User: The target is the G domain-containing protein from Marinifilaceae.

Target sequence: MKLAVVILGVQNSGKTETLRKIVKKYTGLPQKQMKAGWRFLSIFKEKIWELKLHAFFVPASPSETKYKLEDRILDLGHSPEIIFLAEQTDGENRKSTFDFLEENKYKILDFELSNKNGGGIWDRFTPESKEEKLDTRTKEVITRLKEEIKAVLLKKN

Starting binder: SDKSVLEQFIDIILDAQEMTLEELLEALKKFLENVKVANISEEERANYIADTEEKIAKVEKALQ

Computed backbone of the complex, before any changes:
Amino acid sequence: MKLAVVILGVQNSGKTETLRKIVKKYTGLPQKQMKAGWRFLSIFKEKIWELKLHAFFVPASPSETKYKLEDRILDLGHSPEIIFLAEQTDGENRKSTFDFLEENKYKILDFELSNKNGGGIWDRFTPESKEEKLDTRTKEVITRLKEEIKAVLLKKN
Amino acid sequence: SDKSVLEQFIDIILDAQEMTLEELLEALKKFLENVKVANISEEERANYIADTEEKIAKVEKALQ
């Protein structure tokens, strides 16, 4: 299984904050810094059983850090099955990021931040709307991911 | 099957409602042994072992 969740947006559009909210909501542990690394997400909590998934997070986009995704995954020594990353809409490394994902057969689930001041969940937030938008974004992302996981498993069986 | 450790784990948890507690315990113990020898990172291994052992303990308690 190879799935990539990509939060797309311009610089300072809320990409890293969206990924930080996902980690906070689904690990049960506070994160002081949002560094690249493995997270063990508890995304199926509907009953007495929890499903925890290992996903590799790249919360600062390859374009902003100037550290290409290909090089980071090579340095890991293992290919993650699930990747969450931020990427910049017009970023220097956007092409190399998406080329790596496509060449390695990742199904891409992208979520684009609009950079508009508006009422949409993926529009810019105000201090008043921030928590509601972040909460709804995390639910949308994880719902989509769960659907894709189930679809992959059905095809293997 | 060609399922990864992650995919095996997902299957067990999604199917748990259709298993007896004895069947679930056996599946979790088998998964734990598979994780110990799988080609995954040491961070992934440690997290799977800890979580699976916690689930085994819950099932064993429920069988008492």

Reply: Every structure and binding outcome discussed here is a computational prediction, not a measurement.

User: Binder L24 rests against target W49, and binder Y48 grazes target H54. Would L24K+Y48H be a step backward?

Reply: Yes, predicted binding worsens, and the mutant has no reliable placement on the target. A charged lysine may be a poor partner for the tryptophan, though either change could be responsible.

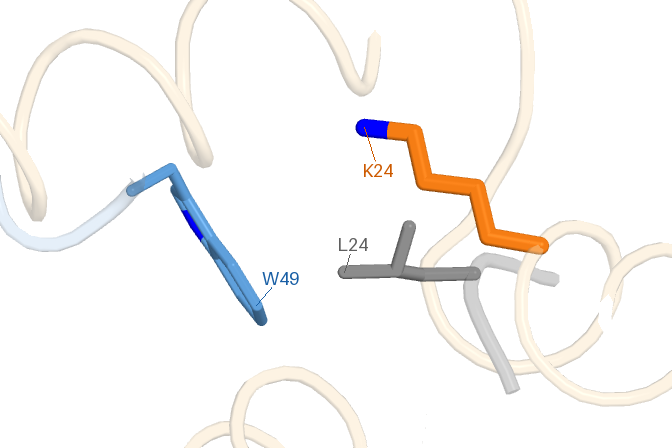
L24K overlaid on the parent's pose near target W49, with the old side chain gray, the new one orange and target residues blue. Only one of the repeated predictions is pictured each time, with dashes for its possible hydrogen bonds; the discussion ignores those that don't recur across predictions.

User: Binder L14 touches target F44, and binder E44 touches target W38 and H54. What's L14V+E44K likely to do to binding?

Reply: Likely diminish it, and the pose becomes uncertain. Valine may fall short of the phenylalanine, while lysine reverses a charge at the interface. The two effects can't be separated.

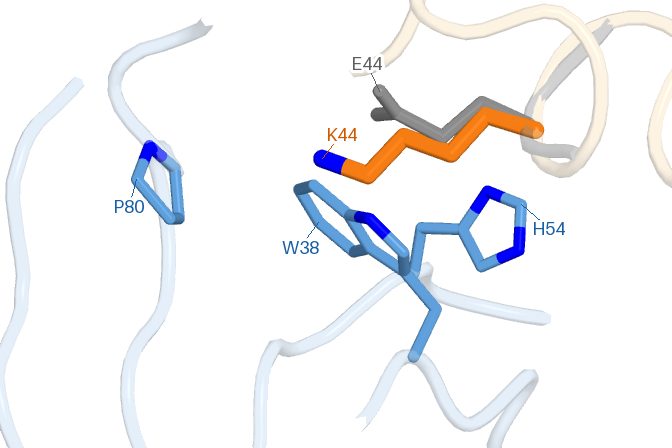
E44K overlaid on the parent's pose near target W38 and H54.

User: Binder L6 sits among target M1, L53, E81 and I82. Its neighbor E7 touches target L153, hydrogen-bonds to M1's backbone and forms a salt bridge with K156, despite E81's like charge nearby. After L6Y+E7F, does binding go down?

Reply: Yes, it is predicted to drop, with no dependable pose. The rings may crowd this patch, and phenylalanine can't supply glutamate's polar bonds.

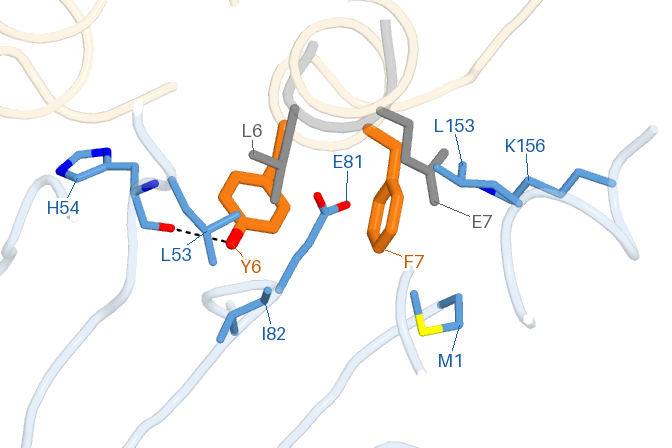
L6Y+E7F with target M1, L53, E81, I82 and K156.

User: Binder F9 lies against target L51, and binder D11 brushes target L153 and N157. Would F9L+D11E be a step backward?

Reply: No, the prediction is more like standing still, so the parent stays. L9 still meets target L51 and the longer E11 reaches L153, while binder I10 loses target L53. Position 9 apparently doesn't need a ring.

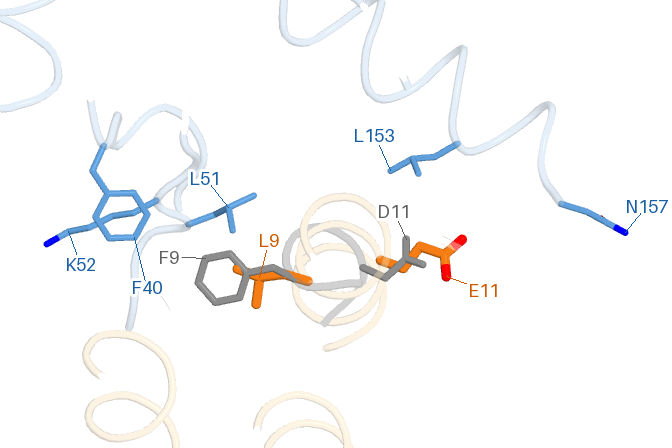
F9L+D11E with target L51, L153 and N157.

User: Binder I10 contacts target L51, L53, I149 and L153, and binder E43 contacts target W38. What's I10D+E43Q likely to do?

Reply: Likely weaken binding, and no convincing pose emerges. Burying aspartate's charge among hydrophobic side chains is the plausible cost, although E43Q may contribute.

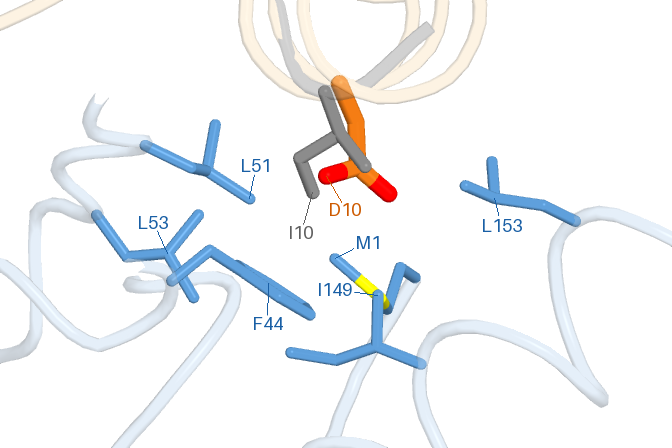
I10D overlaid on the parent's pose near target L51, L53, I149 and L153.

User: With L14R alone, replacing the leucine against target F44, does binding go down?

Reply: Yes, predicted binding falls, and the binder's position is uncertain. This spot probably prefers a nonpolar side chain to a long, charged one.

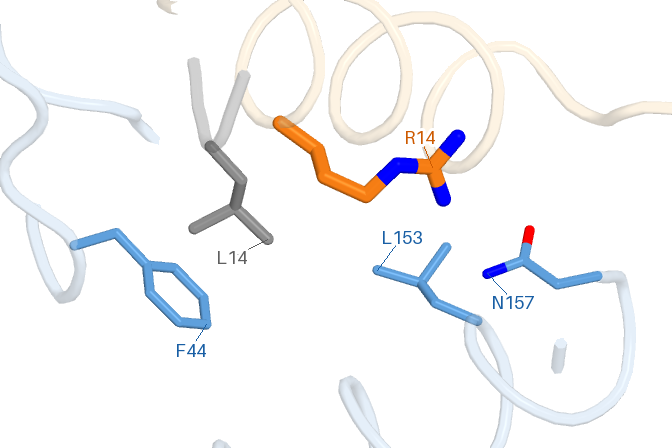
L14R with target F44, L153 and N157.

User: Binder S4, in a loop, hydrogen-bonds to target E81, and binder D51 skims target K52. Would S4A+D51K be a step backward?

Reply: Yes, a large one in the predictions, with no trustworthy pose. Alanine lacks serine's hydroxyl, and the new lysine would put like charges together. Either could matter.

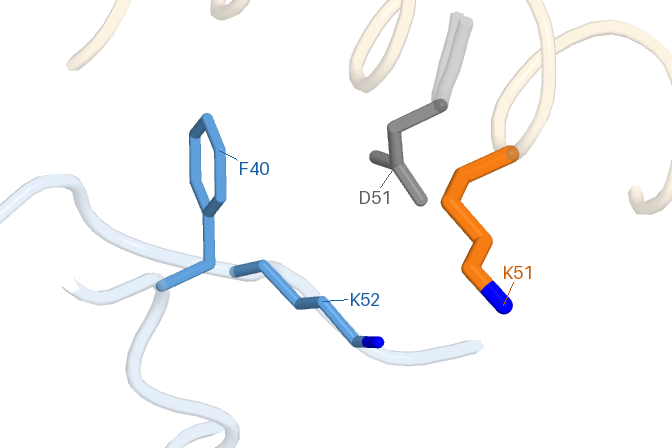
D51K with target F40 and K52.

User: Binder D11 only grazes target L153 and N157, and L21, in the second helix, has no lasting target contact. What's D11E+L21D likely to do?

Reply: Likely enhance binding, so this mutant becomes the parent. E11 leans on target L153, D21 makes no steady contact, and binder I10 loses target L53. The shifts at 10 and 11 also appear in the neutral F9L+D11E, so they don't explain the gain, and neither change can be credited alone.

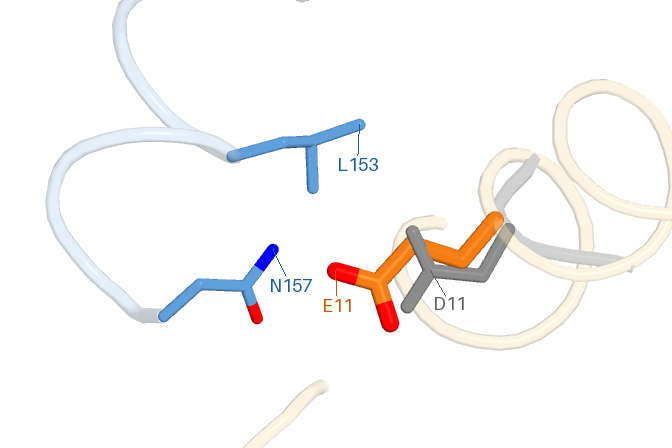
D11E with target L153 and N157.

User: In this parent, binder L6 touches target L53, E81 and I82. After L6I, does binding go down?

Reply: Yes, it is expected to. I6 keeps target L53 and E81 but trades I82 for M1, while binder I10 regains target L53 and binder Y48 meets target F40. Isoleucine branches closer to the backbone, which may suit this site or the helix less well.

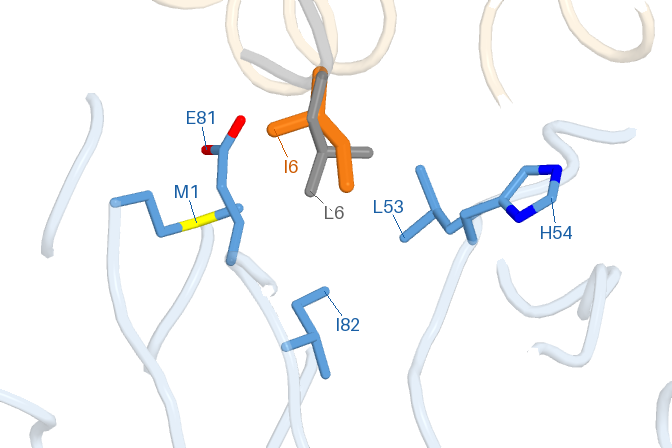
L6I with target M1, L53, E81 and I82.

User: Binder E43 contacts target W38 and F40. Binder K55 lies along target W49 and hydrogen-bonds to E50's backbone. Would E43N+K55V be a step backward?

Reply: Yes, modelled binding worsens. N43 scarcely reaches target W38, and V55 touches target W49 and L51 but loses the hydrogen bond. Contacts along the binder's first helix also rearrange. Both shorter side chains give something up, so the cost may be shared.

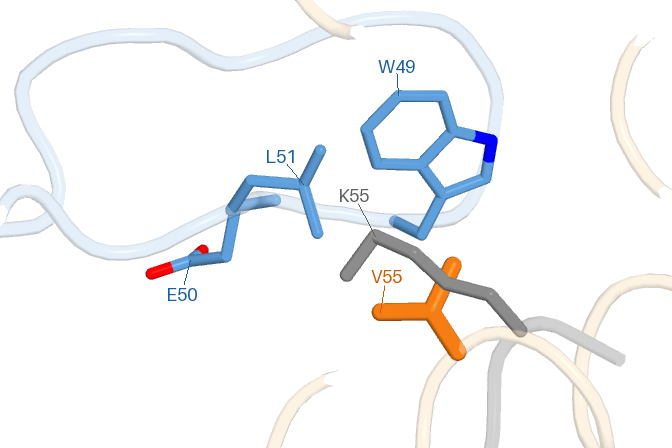
K55V with target W49, E50 and L51.

User: Binder N47 touches target F40 and H54, hydrogen-bonding to the histidine. What's N47D likely to do?

Reply: Likely diminish binding. Yet D47 keeps those interactions, and binder Y48 and D51 gain target F40, while binder K3 loses target K156. The contacts offer no clear explanation.

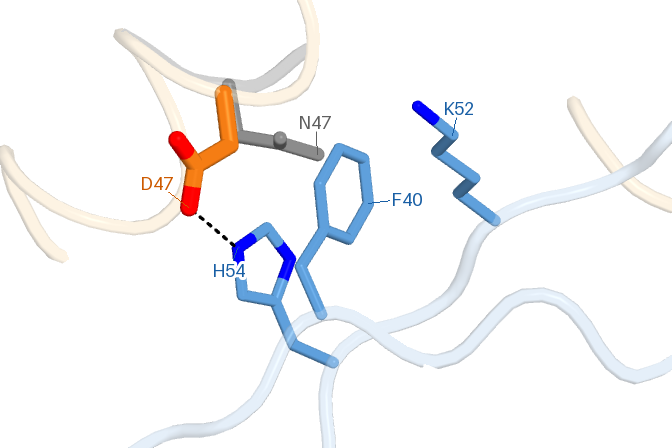
N47D with target F40, K52 and H54.

User: Back at binder L14, against target F44: after L14I, does binding go down?

Reply: Yes, the computed binding declines. I14 leaves target F44 and only brushes K150 and L153. Binder K3 also loses target K156, and binder N47 loses its packing against target H54. Taken with the valine and arginine mutants, this suggests leucine's shape matters as well as its hydrophobicity.

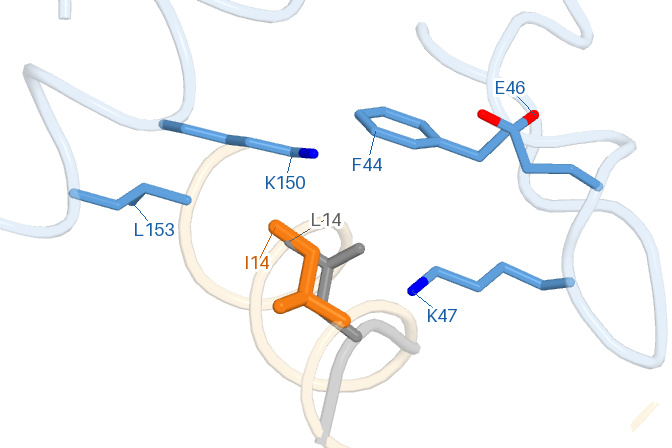
L14I with target F44, K150 and L153.

User: Binder F9 touches target L51, and binder N47 touches target F40 and bonds to H54. Would F9R+N47D be a step backward?

Reply: No, a predicted step forward, and this is the new parent. R9 keeps target L51 and adds a hydrogen bond to K52's backbone, while D47 retains the asparagine's contacts. Binder I10 swaps target L51 for L53, binder I13 gains target F44 and binder L14 gains target K150, though binder K3 and E11 lose contacts.

Because N47D alone fares worse, F9R appears to drive the gain, at least alongside D47. Arginine's stem can presumably cover the leucine while its tip reaches the backbone.

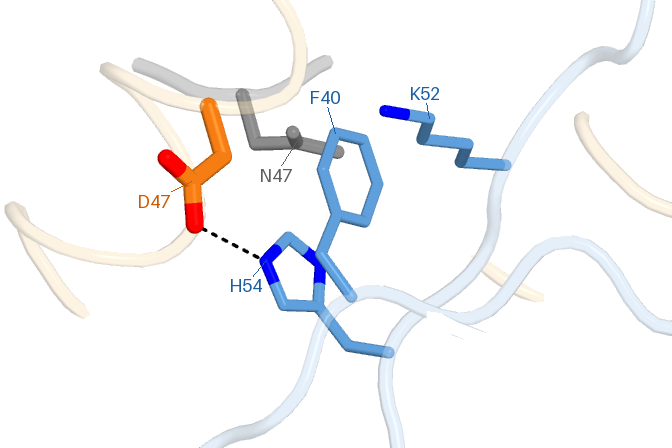
N47D with target F40, K52 and H54.

User: Binder S4 bonds to target E81, and binder L6 contacts target L53, E81 and I82. What's S4T+L6I likely to do?

Reply: Likely weaken binding. T4 keeps the bond and nestles against target E81, and I6 adds target M1. Binder Y48 and K55 gain contacts too, but binder A16 loses a backbone hydrogen bond to target K47. L6I is the suspect given its earlier result, though S4T isn't tested alone.

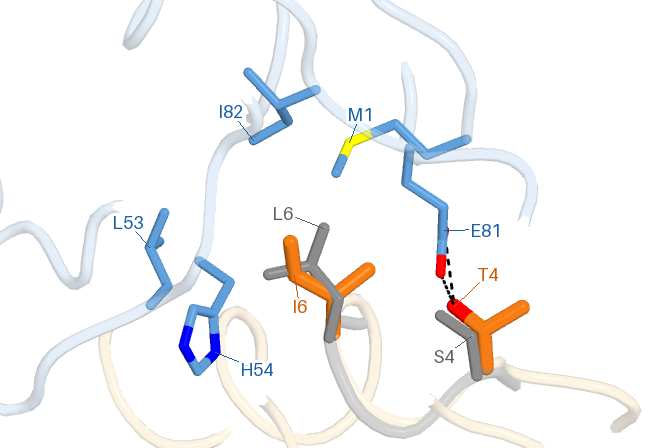
S4T+L6I with target M1, L53, E81 and I82.

User: Binder L24 rests against target W49. After L24F, does binding go down?

Reply: No, it is predicted to go up instead, and the mutant becomes the parent. F24 spans target W49 and L51. The broader ring probably covers this hydrophobic patch better, even though binder K55 loses target W49 and binder A16 loses its bond to target K47.

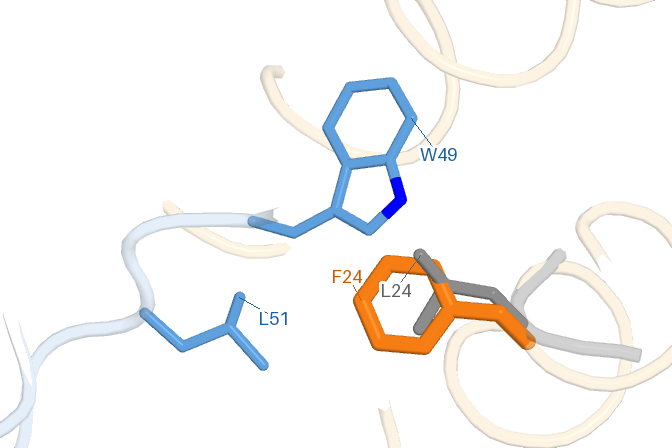
L24F with target W49 and L51.

User: Binder S4 bonds to target E81, and binder F24 covers target W49 and L51. Would S4D+F24A be a step backward?

Reply: Yes, predicted binding worsens sharply, and the pose shifts. D4 replaces the hydrogen bond with a like charge beside target E81, and A24 has no steady target contact. Binder I12 and K55 pick up target L51 and W49, respectively, apparently without compensating. Repulsion and lost hydrophobic cover could both contribute.

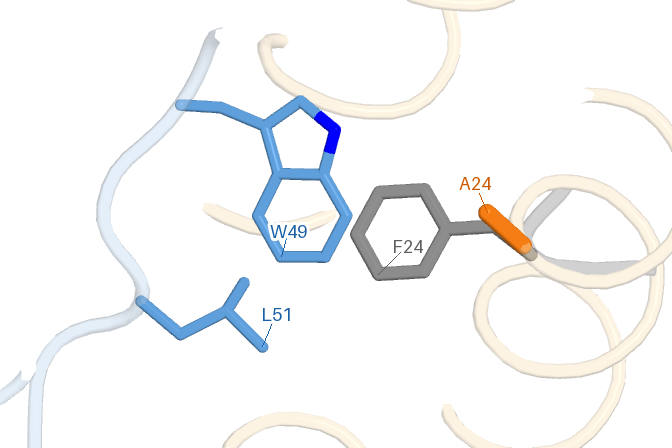
F24A with target W49 and L51.

User: Binder L6 contacts target L53, E81 and I82, and binder D47 touches target F40 and bonds to H54. What's L6Q+D47N likely to do?

Reply: Likely diminish binding greatly. Q6 keeps target L53 and hydrogen-bonds to H54's backbone, but leaves E81 and I82. N47 keeps the aspartate's contacts, while others shift elsewhere. Losing leucine's nonpolar fit is a plausible cause, but the reversal at 47 may also matter alongside R9.

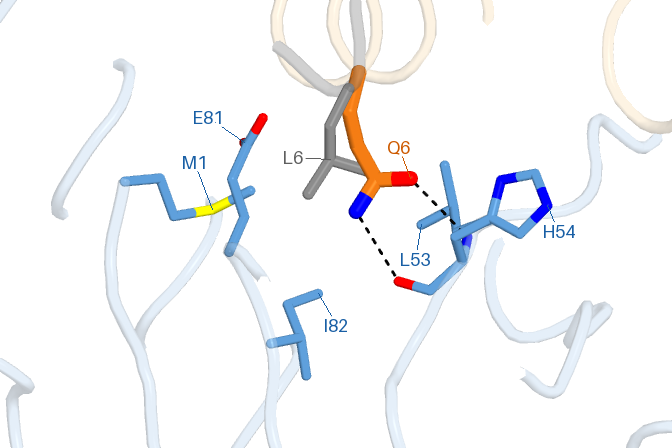
L6Q with target L53, H54, E81 and I82.

User: And with L6I alone in this parent, where the leucine touches target L53, E81 and I82, does binding go down?

Reply: Yes, steeply, according to the prediction. I6 keeps those partners and adds target M1, and binder I10, I12 and A16 gain contacts as well. The contacts don't explain the drop, but isoleucine fares worse in every background tried.

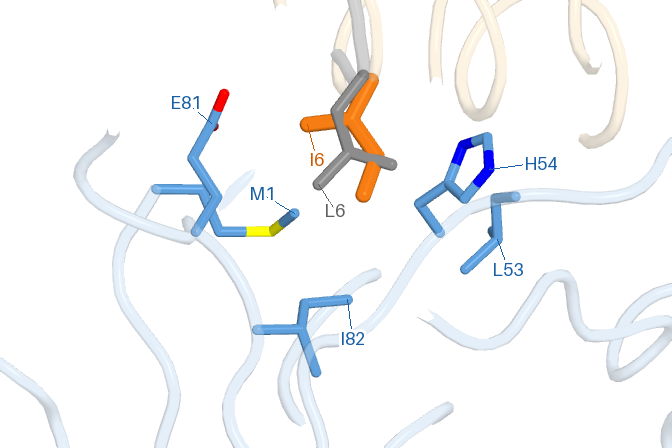
L6I with target M1, L53, E81 and I82.

User: Which design comes out best?

Reply: The one carrying F9R+D11E+L21D+L24F+N47D. It is predicted to bind far better than the starting design, with a confidently modelled interface.

Its sequence: SDKSVLEQRIEIILDAQEMTDEEFLEALKKFLENVKVANISEEERADYIADTEEKIAKVEKALQ

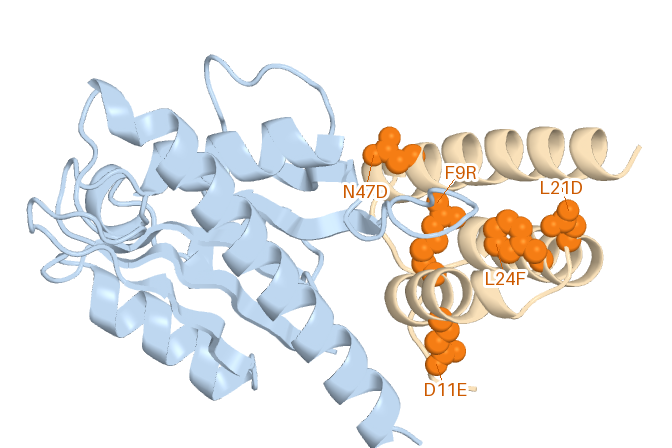
The final complex, with the target pale blue, the binder pale orange and the changed side chains as orange spheres.

User: So what does this target want from a binder?

Reply: The predictions favor well-fitted hydrophobic side chains bordered by hydrogen bonds. On the binder's first helix, they favor leucine at 6 against target L53 and I82, isoleucine at 10 against target L53, I149 and L153, and leucine at 14 against target F44. Arginine at 9, paired with D47, suits target L51 and K52's backbone. On the second helix, phenylalanine at 24 covers target W49 and L51.

Among the polar positions, binder S4 bonds to target E81, binder E7 pairs with target K156, and binder D51 and K55 bond to the target's backbone at K52 and E50. Binder E43, E44, D47 and Y48 line the target's W38, F40 and H54 surface. Evidence for most of these comes from paired changes, so their individual importance is less certain.

The predictions disfavor isoleucine at 6 or 14, arginine at 14, and N47D without R9. More tentatively, they argue against charge at 10 or 24, a tiny side chain at 24, and like charges beside target E81 or K52. Extra contacts alone don't ensure better predicted binding.